Antibody Fv mutants against the RCK C-terminal domain of PBPRA2144

The target is the RCK C-terminal domain of the putative transport protein PBPRA2144 from Photobacterium profundum; the chain shown may be one domain of the full protein.

Target sequence: KEAEEFEVQNGHKKQNLHTLNVAIRNPNLNGLQLKDVPALAEGDIVCSRLKRGEKLHVPRPDTRIETNDLLHLVGAKHALEKARLVIGE

Starting antibody Fv, heavy chain then light chain, with residues numbered sequentially along each chain: VH: EVQLVESGGGLVQPGGSLRLSCAASGFTFSNYDMNWVRQAPGKGLEWVANIFADGSMTYYVDSVRGRFTISRDNAKNSLYLQMNSLRAEDTAVYYCARDLNPIYGGPGGTLLYWGQGTLVTVSS VL: DIQMTQSPSTLSASVGDRVTITCRASQSVYDELAWYQQKPRKAPKLLIYKASNLQSGVPSRFSGSGSGTEFTLTISSLQPDDFATYYCQQVEILPATFGGGTKVEIK

This is the structural model for those sequences.
């Protein structure tokens, strides 16, 4: 029971999730809402944090991204690699 | 049972250095962002630093930027705070704190589990 | 940085009283606000997350409300265990700033 509660507390599907920090380098993405970035939606990618300047923000689907924002992404390895190609570094 | 245990506090002169440690157990340490929060004697809480679960990024309150370094060793389930160029205003109890949610559970920042703290006193 | 202004700084109350503590943010933090309880020489304890959600194991007499820049923690009927200091914390933007605290004392 404690093991089950521990696993439920972690809120975690026992999957091999990866993380990636990606800077927005594609200027065509400037001003777009996160929900409108197809590579993130298609890859079932969660953006857990957004860094703008020295400040770390809680991102939302309607959050507008800007060039040089750093996105912290969580998802499957292949999906993250695809998203990096679209977004930038 | 989730546990966070801080250590490494003590008395140090201004300009000195200390390294704080936080030993974590009872959860998958590498799934969570970690934080340091401090509290000066008789004063309120002050968030100090955050480090991503994978250790890839760190964030600091302005008053410690350039002097403090947060780090983690996921193989040892340990969080660290290297404190250099210490000042009297750094005197506080330092808490290790874990986010409410793992990184895949959405935005974090809210602190669910806290250690009992370790006291750092910076005095001549 | 987002400044969090918490009021009152000290509050005297009797068992059974309804207690209200407020927290104001210098800019919108949406619903990204947490409330903590702290007793002397103890670590803080999470009460409310995301402005209004009661953390597991916290008595139902605690509630939170608000969004944007103004937030309230309410204790509907104060109990002896509730004499403590309460802190709000915005978690929208790092540094994740705390309010100055409200000490709830026995009248």
């Amino acid at each position: 029971k404690e093991a089950e509660e521990f696993e439920v507390q972690n809120g975690h599907k026992k999957q091999n999730l990866h993380t990636l920090n990606v800077a927005i380098r594609n200027p065509n993405l400037n001003g777009l809402q996160l929900k409108d970035v197809p590579a993130l939606a298609e890859g079932d990618i969660v953006c857990s944090r957004l860094k703008r300047g020295e400040k770390l923000h809680v991102p939302r689907p309607d959050t507008r991204i800007e060039t040089n924002d750093l996105l912290h992404l969580v998802g499957a390895k292949h999906a993250l690699e695809k998203a990096r190609l679209v977004i930038g570094e | 049972e989730v546990q966070l245990v801080e250590s490494g506090g003590g008395l140090v002169q201004p300009g000195g250095s200390l390294r704080l440690s936080c030993a974590a157990s009872g959860f998958t340490f590498s799934n969570y962002d970690m934080n340091w929060v401090r509290q000066a004697p008789g004063k309120g809480l002050e968030w100090v630093a955050n480090i991503f679960a994978d250790g890839s990024m760190t964030y600091y309150v302005d008053s410690v930027r350039g002097r403090f370094t947060i780090s983690r060793d996921n193989a040892k389930n340990s969080l660290y705070l290297q404190m250099n160029s210490l000042r009297a205003e750094d005197t506080a109890v330092y808490y290790c704190a874990r986010d409410l949610n793992p990184i895949y559970g959405g935005p974090g920042g809210t602190l669910l589990y806290w250690g009992q703290g370790t006291l750092v006193t910076v005095s001549s | 940085d987002i400044q969090m202004t918490q009021s009152p700084s000290t509050l005297s109350a009797s068992v059974g009283d309804r207690v209200t503590i407020t927290c104001r943010a210098s800019q919108s933090v949406y619903d990204e606000l947490a409330w903590y309880q702290q007793k002397p020489r103890k670590a803080p304890k999470l009460l409310i997350y995301k402005a209004s959600n009661l953390q597991s194991g916290v008595p139902s007499r605690f509630s939170g409300s608000g969004s944007g820049t103004e937030f309230t923690l309410t204790i509907s009927s104060l109990q002896p265990d509730d004499f403590a200091t309460y802190y709000c914390q915005q978690v929208e933007i790092l540094p994740a700033t705390f309010g100055g605290g409200t000490k709830v004392e026995i009248k």

The structures and the verdicts on binding were all computed from modelled interfaces; nothing here was measured.

The first mutant was heavy-chain Met57Tyr/Tyr104Arg. Met57, in CDR-H2, lay against the target's Asn21 and Leu70, while Tyr104, in CDR-H3, rested on the target's Leu17. The pair was a far poorer predicted binder than the starting design, which remained the running best. The model could not place either new side chain with confidence. Arginine puts a positive charge where an aromatic ring had met a greasy leucine, a plausible source of trouble, but the two mutations came together and the blame cannot be divided.

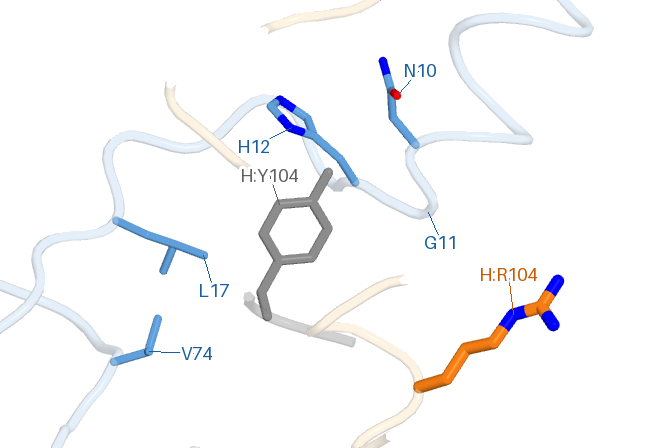
Heavy-chain Tyr104Arg laid onto the earlier design's pose, with the old side chain in gray, the new one in orange and the target's Asn10, Gly11, His12, Leu17 and Val74 in blue. The close-ups each come from a single predicted structure, whose polar contacts are dashed; the text follows the consensus of the predictions, so the two can differ.

Next came heavy-chain Pro102Leu, also in CDR-H3. Pro102 made no lasting contact with the target. Even so, the mutation was expected to hurt, and the running best was kept. Leu102 had no reliable modelled position, so contacts do not explain the result. Proline is more rigid than leucine, so the loop may have lost some of its shape, though that is only an inference.

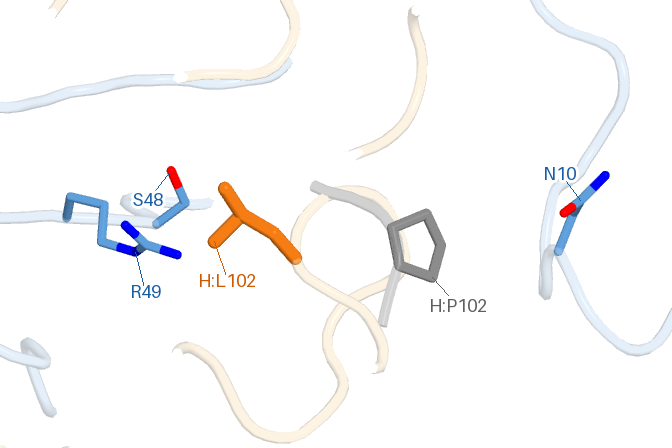
Heavy-chain Pro102Leu laid onto the earlier design's pose, near the target's Asn10, Ser48 and Arg49.

A mutant spanning both chains joined heavy-chain Tyr113Thr with light-chain Val91Trp. Tyr113, late in CDR-H3, had no stable target contact, and Val91, in CDR-L3, only grazed the target's Val58. Computed binding stayed about level, and the mutations were not carried forward. Thr113 still touched nothing steadily and Trp91 still only grazed Val58, although the pose moved and heavy-chain Tyr104 picked up the target's Phe6. Probably neither position carried much of the interface, but two opposing effects could also have cancelled.

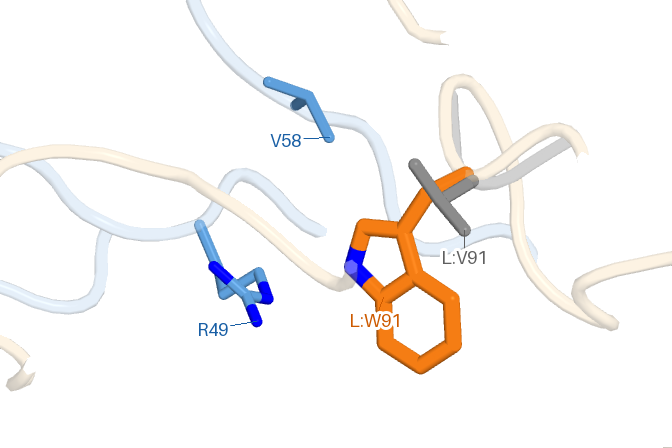
Light-chain Val91Trp with the target's Arg49 and Val58.

Heavy-chain Phe52Met changed a CDR-H2 residue whose ring lay against three of the target's side chains: Arg49, Leu56 and His72. Computed binding went down, and the running best stood. No trustworthy placement emerged for Met52. Methionine is also hydrophobic but has no aromatic ring, which suggests that the flat ring mattered here.

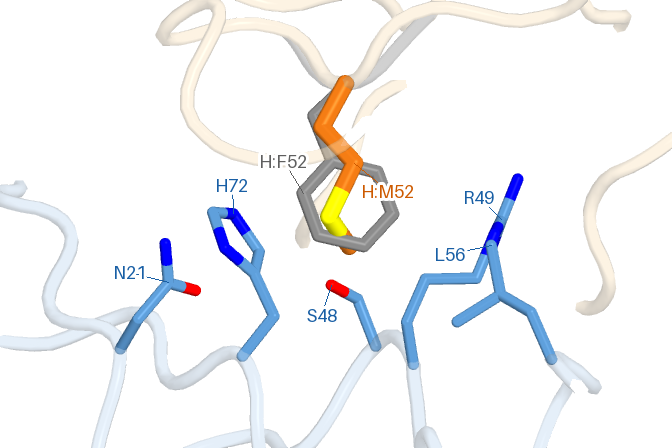
Heavy-chain Phe52Met with the target's Asn21, Ser48, Arg49, Leu56 and His72.

In heavy-chain Ser56Gly, the residue replaced was a small polar one in CDR-H2 that hydrogen-bonded to the target's Asn21. The mutant was a much poorer predicted binder and was dropped. Gly56 could not be modelled confidently. Glycine has no side chain with which to replace serine's hydroxyl, so losing the polar link to Asn21 is a likely part of the cost.

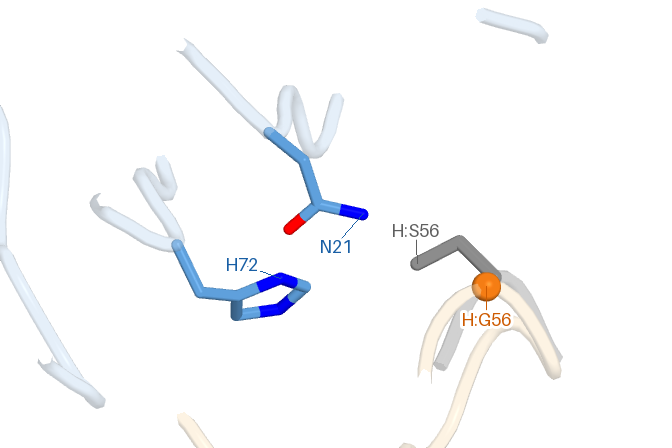
Heavy-chain Ser56Gly with the target's Asn21 and His72.

Heavy-chain Tyr32Arg altered CDR-H1 at a residue without a steady target contact. The mutation was expected to hurt, so the running best did not change. Arg32 had no dependable pose, and the contacts do not say why binding should suffer. Trading a neutral aromatic ring for a charged chain may have disturbed the surroundings.

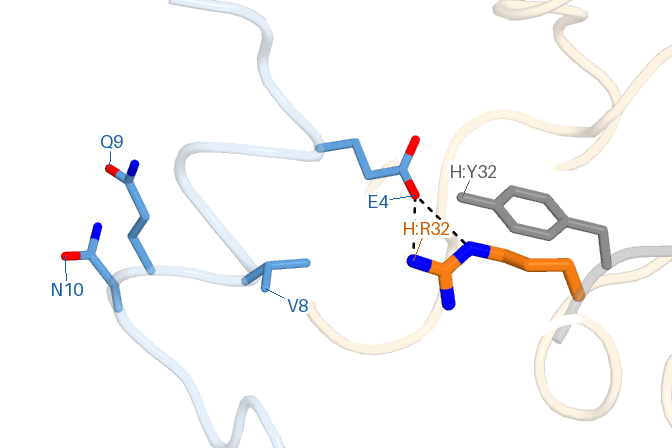
Heavy-chain Tyr32Arg with the target's Glu4, Val8, Gln9 and Asn10.

Heavy-chain Phe27Tyr/Tyr113Arg paired a CDR-H1 mutation with one in CDR-H3. Neither original residue held a steady contact with the target. Computed binding was essentially unchanged, and the running best was retained. Tyr27 and Arg113 made no steady contacts either, which fits two positions at the margin of the interface.

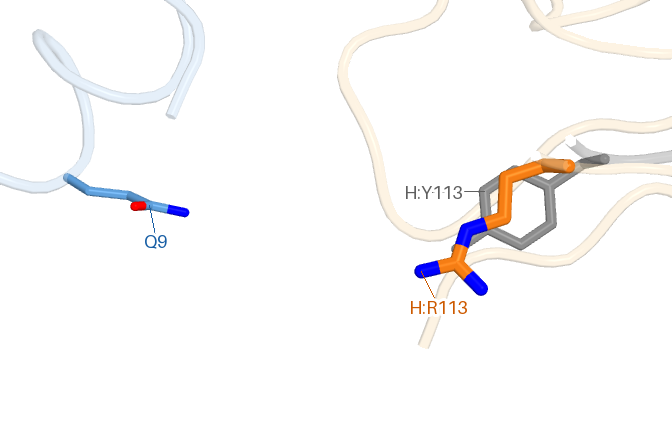
Heavy-chain Tyr113Arg with the target's Gln9.

Light-chain Leu94Ser acted in CDR-L3, where Leu94 lay against the target's Leu56 and also paired with it, backbone to backbone. This was a better predicted binder and became the running best. Ser94 kept both of those contacts, and its side chain added a hydrogen bond to the backbone of Leu56. Heavy-chain Met57 lost its contact with the target's Asn21. A small polar side chain probably suited this spot because it could bond to the exposed backbone while still touching Leu56.

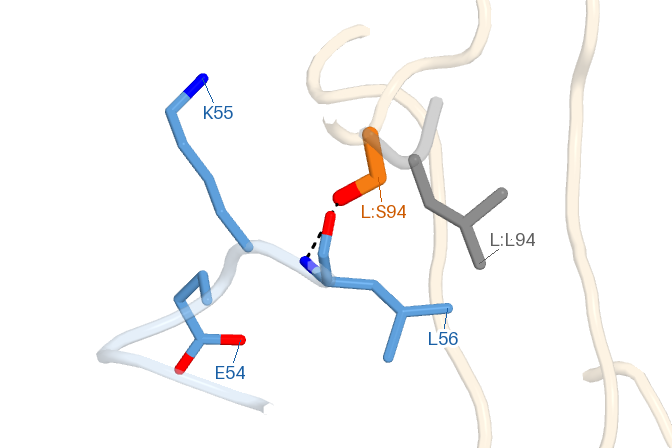
Light-chain Leu94Ser with the target's Glu54, Lys55 and Leu56.

On that new background, heavy-chain Arg98Val/Gly106Asn changed two CDR-H3 residues. Arg98 had no steady target contact, and Gly106 made only a faint one with the target's Ser48. The double mutant was a poorer predicted binder, leaving the running best in place. Val98 still made no steady contact, while the Asn106 side chain hydrogen-bonded to the backbone of the target's Asn10. The pose shifted: heavy-chain Leu112 gained the target's Phe6, but light-chain Glu32 lost its salt bridge with the target's Arg60. That lost charge pair may have outweighed the gains; which mutation was responsible is unknown.

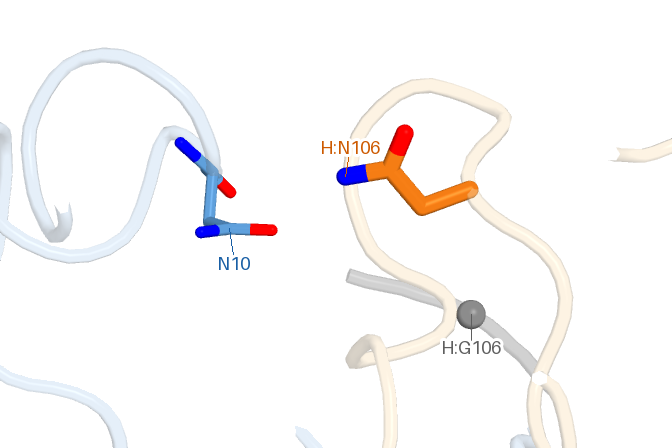
Heavy-chain Gly106Asn with the old binder laid onto the new pose, near the target's Asn10.

Heavy-chain Phe52Lys was then combined with light-chain Tyr30Arg. Phe52 touched the target's Arg49, Leu56 and His72, and Tyr30, in CDR-L1, lay on the target's Arg60. Computed binding went down sharply, and neither mutation was kept. Both new side chains lacked a confident placement. Each mutation swapped an aromatic ring for a positive charge near a target arginine, so repulsion is a reasonable suspicion, though the shares of the two cannot be separated.

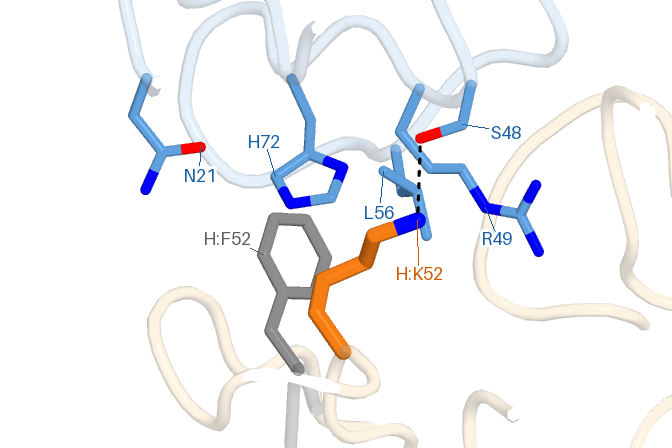
Heavy-chain Phe52Lys with the target's Asn21, Ser48, Arg49, Leu56 and His72.

Heavy-chain Phe52Val/Pro102Leu returned to two positions already seen. Phe52 had the same three target contacts as before, and Pro102 again had none that lasted. The pair was a far poorer predicted binder, and the running best held. Neither Val52 nor Leu102 settled into a believable pose. Valine is smaller than phenylalanine and has no ring, so it probably could not cover the same surface; Leu102 may have added to the loss, as it was expected to hurt alone on the starting design.

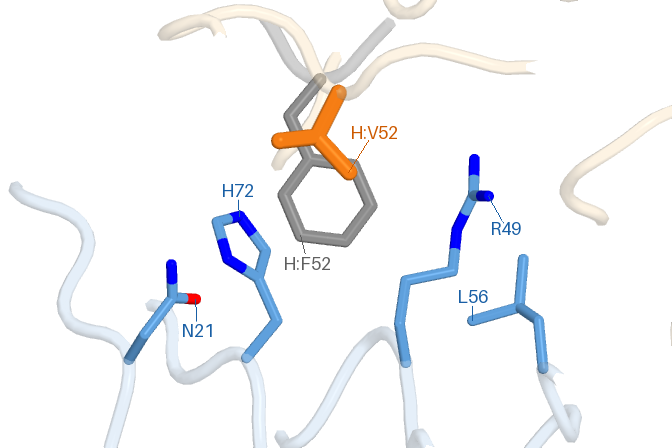
Heavy-chain Phe52Val with the target's Asn21, Arg49, Leu56 and His72.

Heavy-chain Asp33Gln removed a CDR-H1 acid that formed a salt bridge with the target's Arg49. The mutation was expected to hurt, and Asp33 was kept. Gln33 made no steady contact with the target. Heavy-chain Met57 regained the target's Asn21, but light-chain Glu32 lost its contact with Val58. The simplest reading is that glutamine, being neutral, could not replace the charge pair with Arg49.

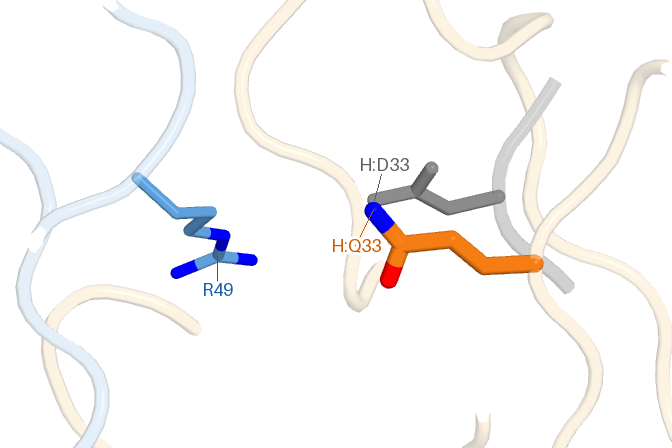
Heavy-chain Asp33Gln with the target's Arg49.

In heavy-chain Met57Asn/Gly106Glu, Met57 began in contact with the target's Lys51 and Leu70, and Gly106 again only skimmed Ser48. Computed binding went up, and this double mutant became the running best. Asn57 touched Asn21, Lys51 and Leu70 only lightly, and Glu106 had no steady contact. Elsewhere in CDR-H3, Ile103 reached the target's Phe6 and Pro107 reached Ser48 and Pro59, while heavy-chain Asp54 lost a hydrogen bond to Thr19 and light-chain Glu32 lost its salt bridge with Arg60. The added CDR-H3 contacts may account for the gain, but neither mutation can claim it alone.

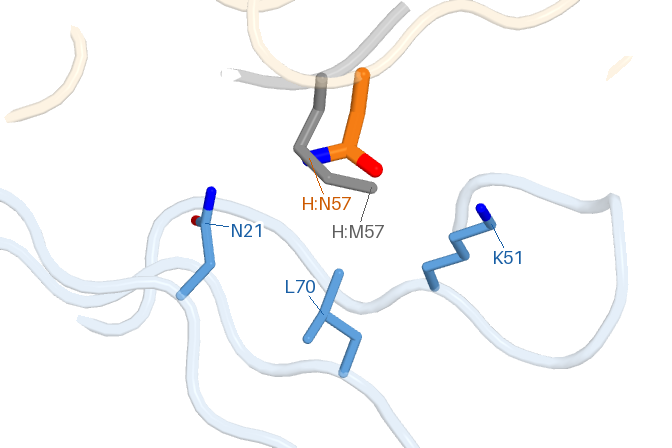
Heavy-chain Met57Asn with the target's Asn21, Lys51 and Leu70.

Heavy-chain Tyr104Met tested the CDR-H3 tyrosine on its own, still resting on the target's Leu17. The mutant was a much poorer predicted binder, and Tyr104 stayed. Met104 had no confident pose. Since methionine is itself hydrophobic, greasiness alone was apparently not enough, and the aromatic ring seems to have mattered.

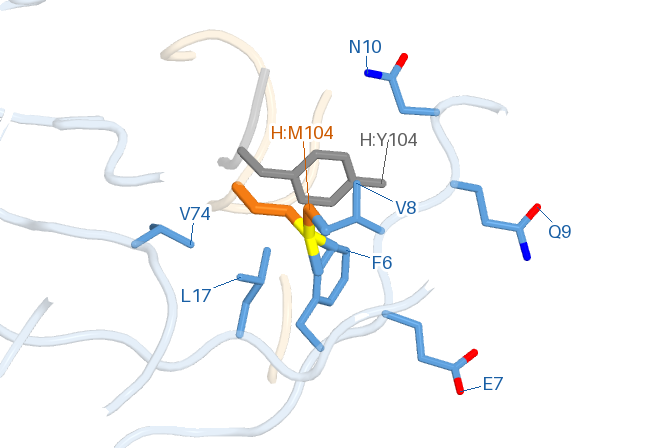
Heavy-chain Tyr104Met with the target's Phe6, Glu7, Val8, Gln9, Asn10, Leu17 and Val74.

Heavy-chain Asp33Glu revisited the CDR-H1 acid paired with the target's Arg49, this time keeping its charge and lengthening its side chain. The mutation was expected to help, and it was carried forward as the running best. Glu33 kept the salt bridge and also lay against Arg49. Heavy-chain Phe52 moved off Arg49 and Leu56 and onto Ser48, while Asp54 hydrogen-bonded to the target's Thr19 and Asn21. The longer acid probably covered more of the arginine without giving up the charge pair.

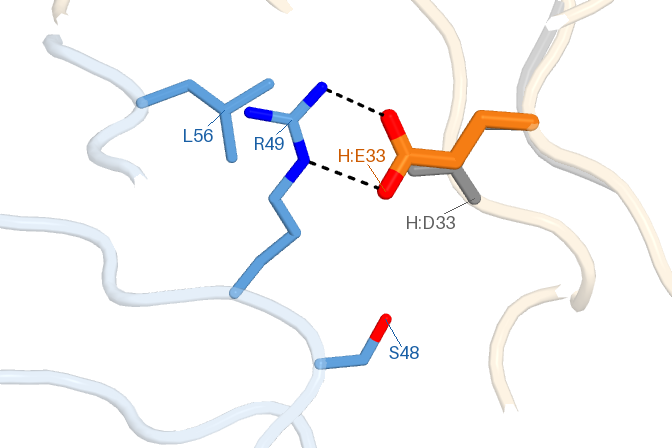
Heavy-chain Asp33Glu with the target's Ser48, Arg49 and Leu56.

This last mutant was the overall best, and by a large margin a better predicted binder than the starting design. It carried heavy-chain Asp33Glu, Met57Asn and Gly106Glu with light-chain Leu94Ser.

Final design, heavy chain then light chain: VH: EVQLVESGGGLVQPGGSLRLSCAASGFTFSNYEMNWVRQAPGKGLEWVANIFADGSNTYYVDSVRGRFTISRDNAKNSLYLQMNSLRAEDTAVYYCARDLNPIYGEPGGTLLYWGQGTLVTVSS VL: DIQMTQSPSTLSASVGDRVTITCRASQSVYDELAWYQQKPRKAPKLLIYKASNLQSGVPSRFSGSGSGTEFTLTISSLQPDDFATYYCQQVEISPATFGGGTKVEIK

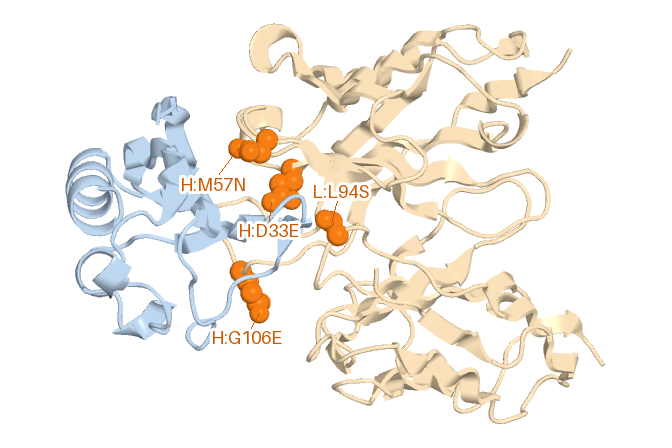
The whole final complex, with the target in pale blue, the binder in pale orange and the side chains that differ from the start as orange spheres.

The predictions favor a binder that meets this target's basic residues with acids and its greasy patches with aromatic rings. Heavy-chain position 33 wants a negative charge facing the target's Arg49, with glutamate favored over aspartate and neutral glutamine disfavored. Heavy-chain Asp99 also pairs with Arg49, and light-chain Glu92 with Arg60, though neither was tested. Heavy-chain position 52 wants phenylalanine: methionine was expected to hurt alone, and lysine and valine each fell in pairs. Position 104 wants tyrosine, which in the final model covers the target's Val8 and Leu17; methionine failed there alone, and arginine failed in a pair. Heavy-chain Ser56 is worth keeping for its bond to Asn21, and light-chain position 94 favors a small polar serine over leucine. Asn57 and Glu106 are favored only as a pair. Heavy-chain position 113 seems tolerant, though it was never changed alone. What to avoid is added positive charge near Arg49 or Arg60, loss of the rings at 52 and 104, and the assumption that a residue without target contacts is free to change, since Pro102Leu and Tyr32Arg were both expected to hurt.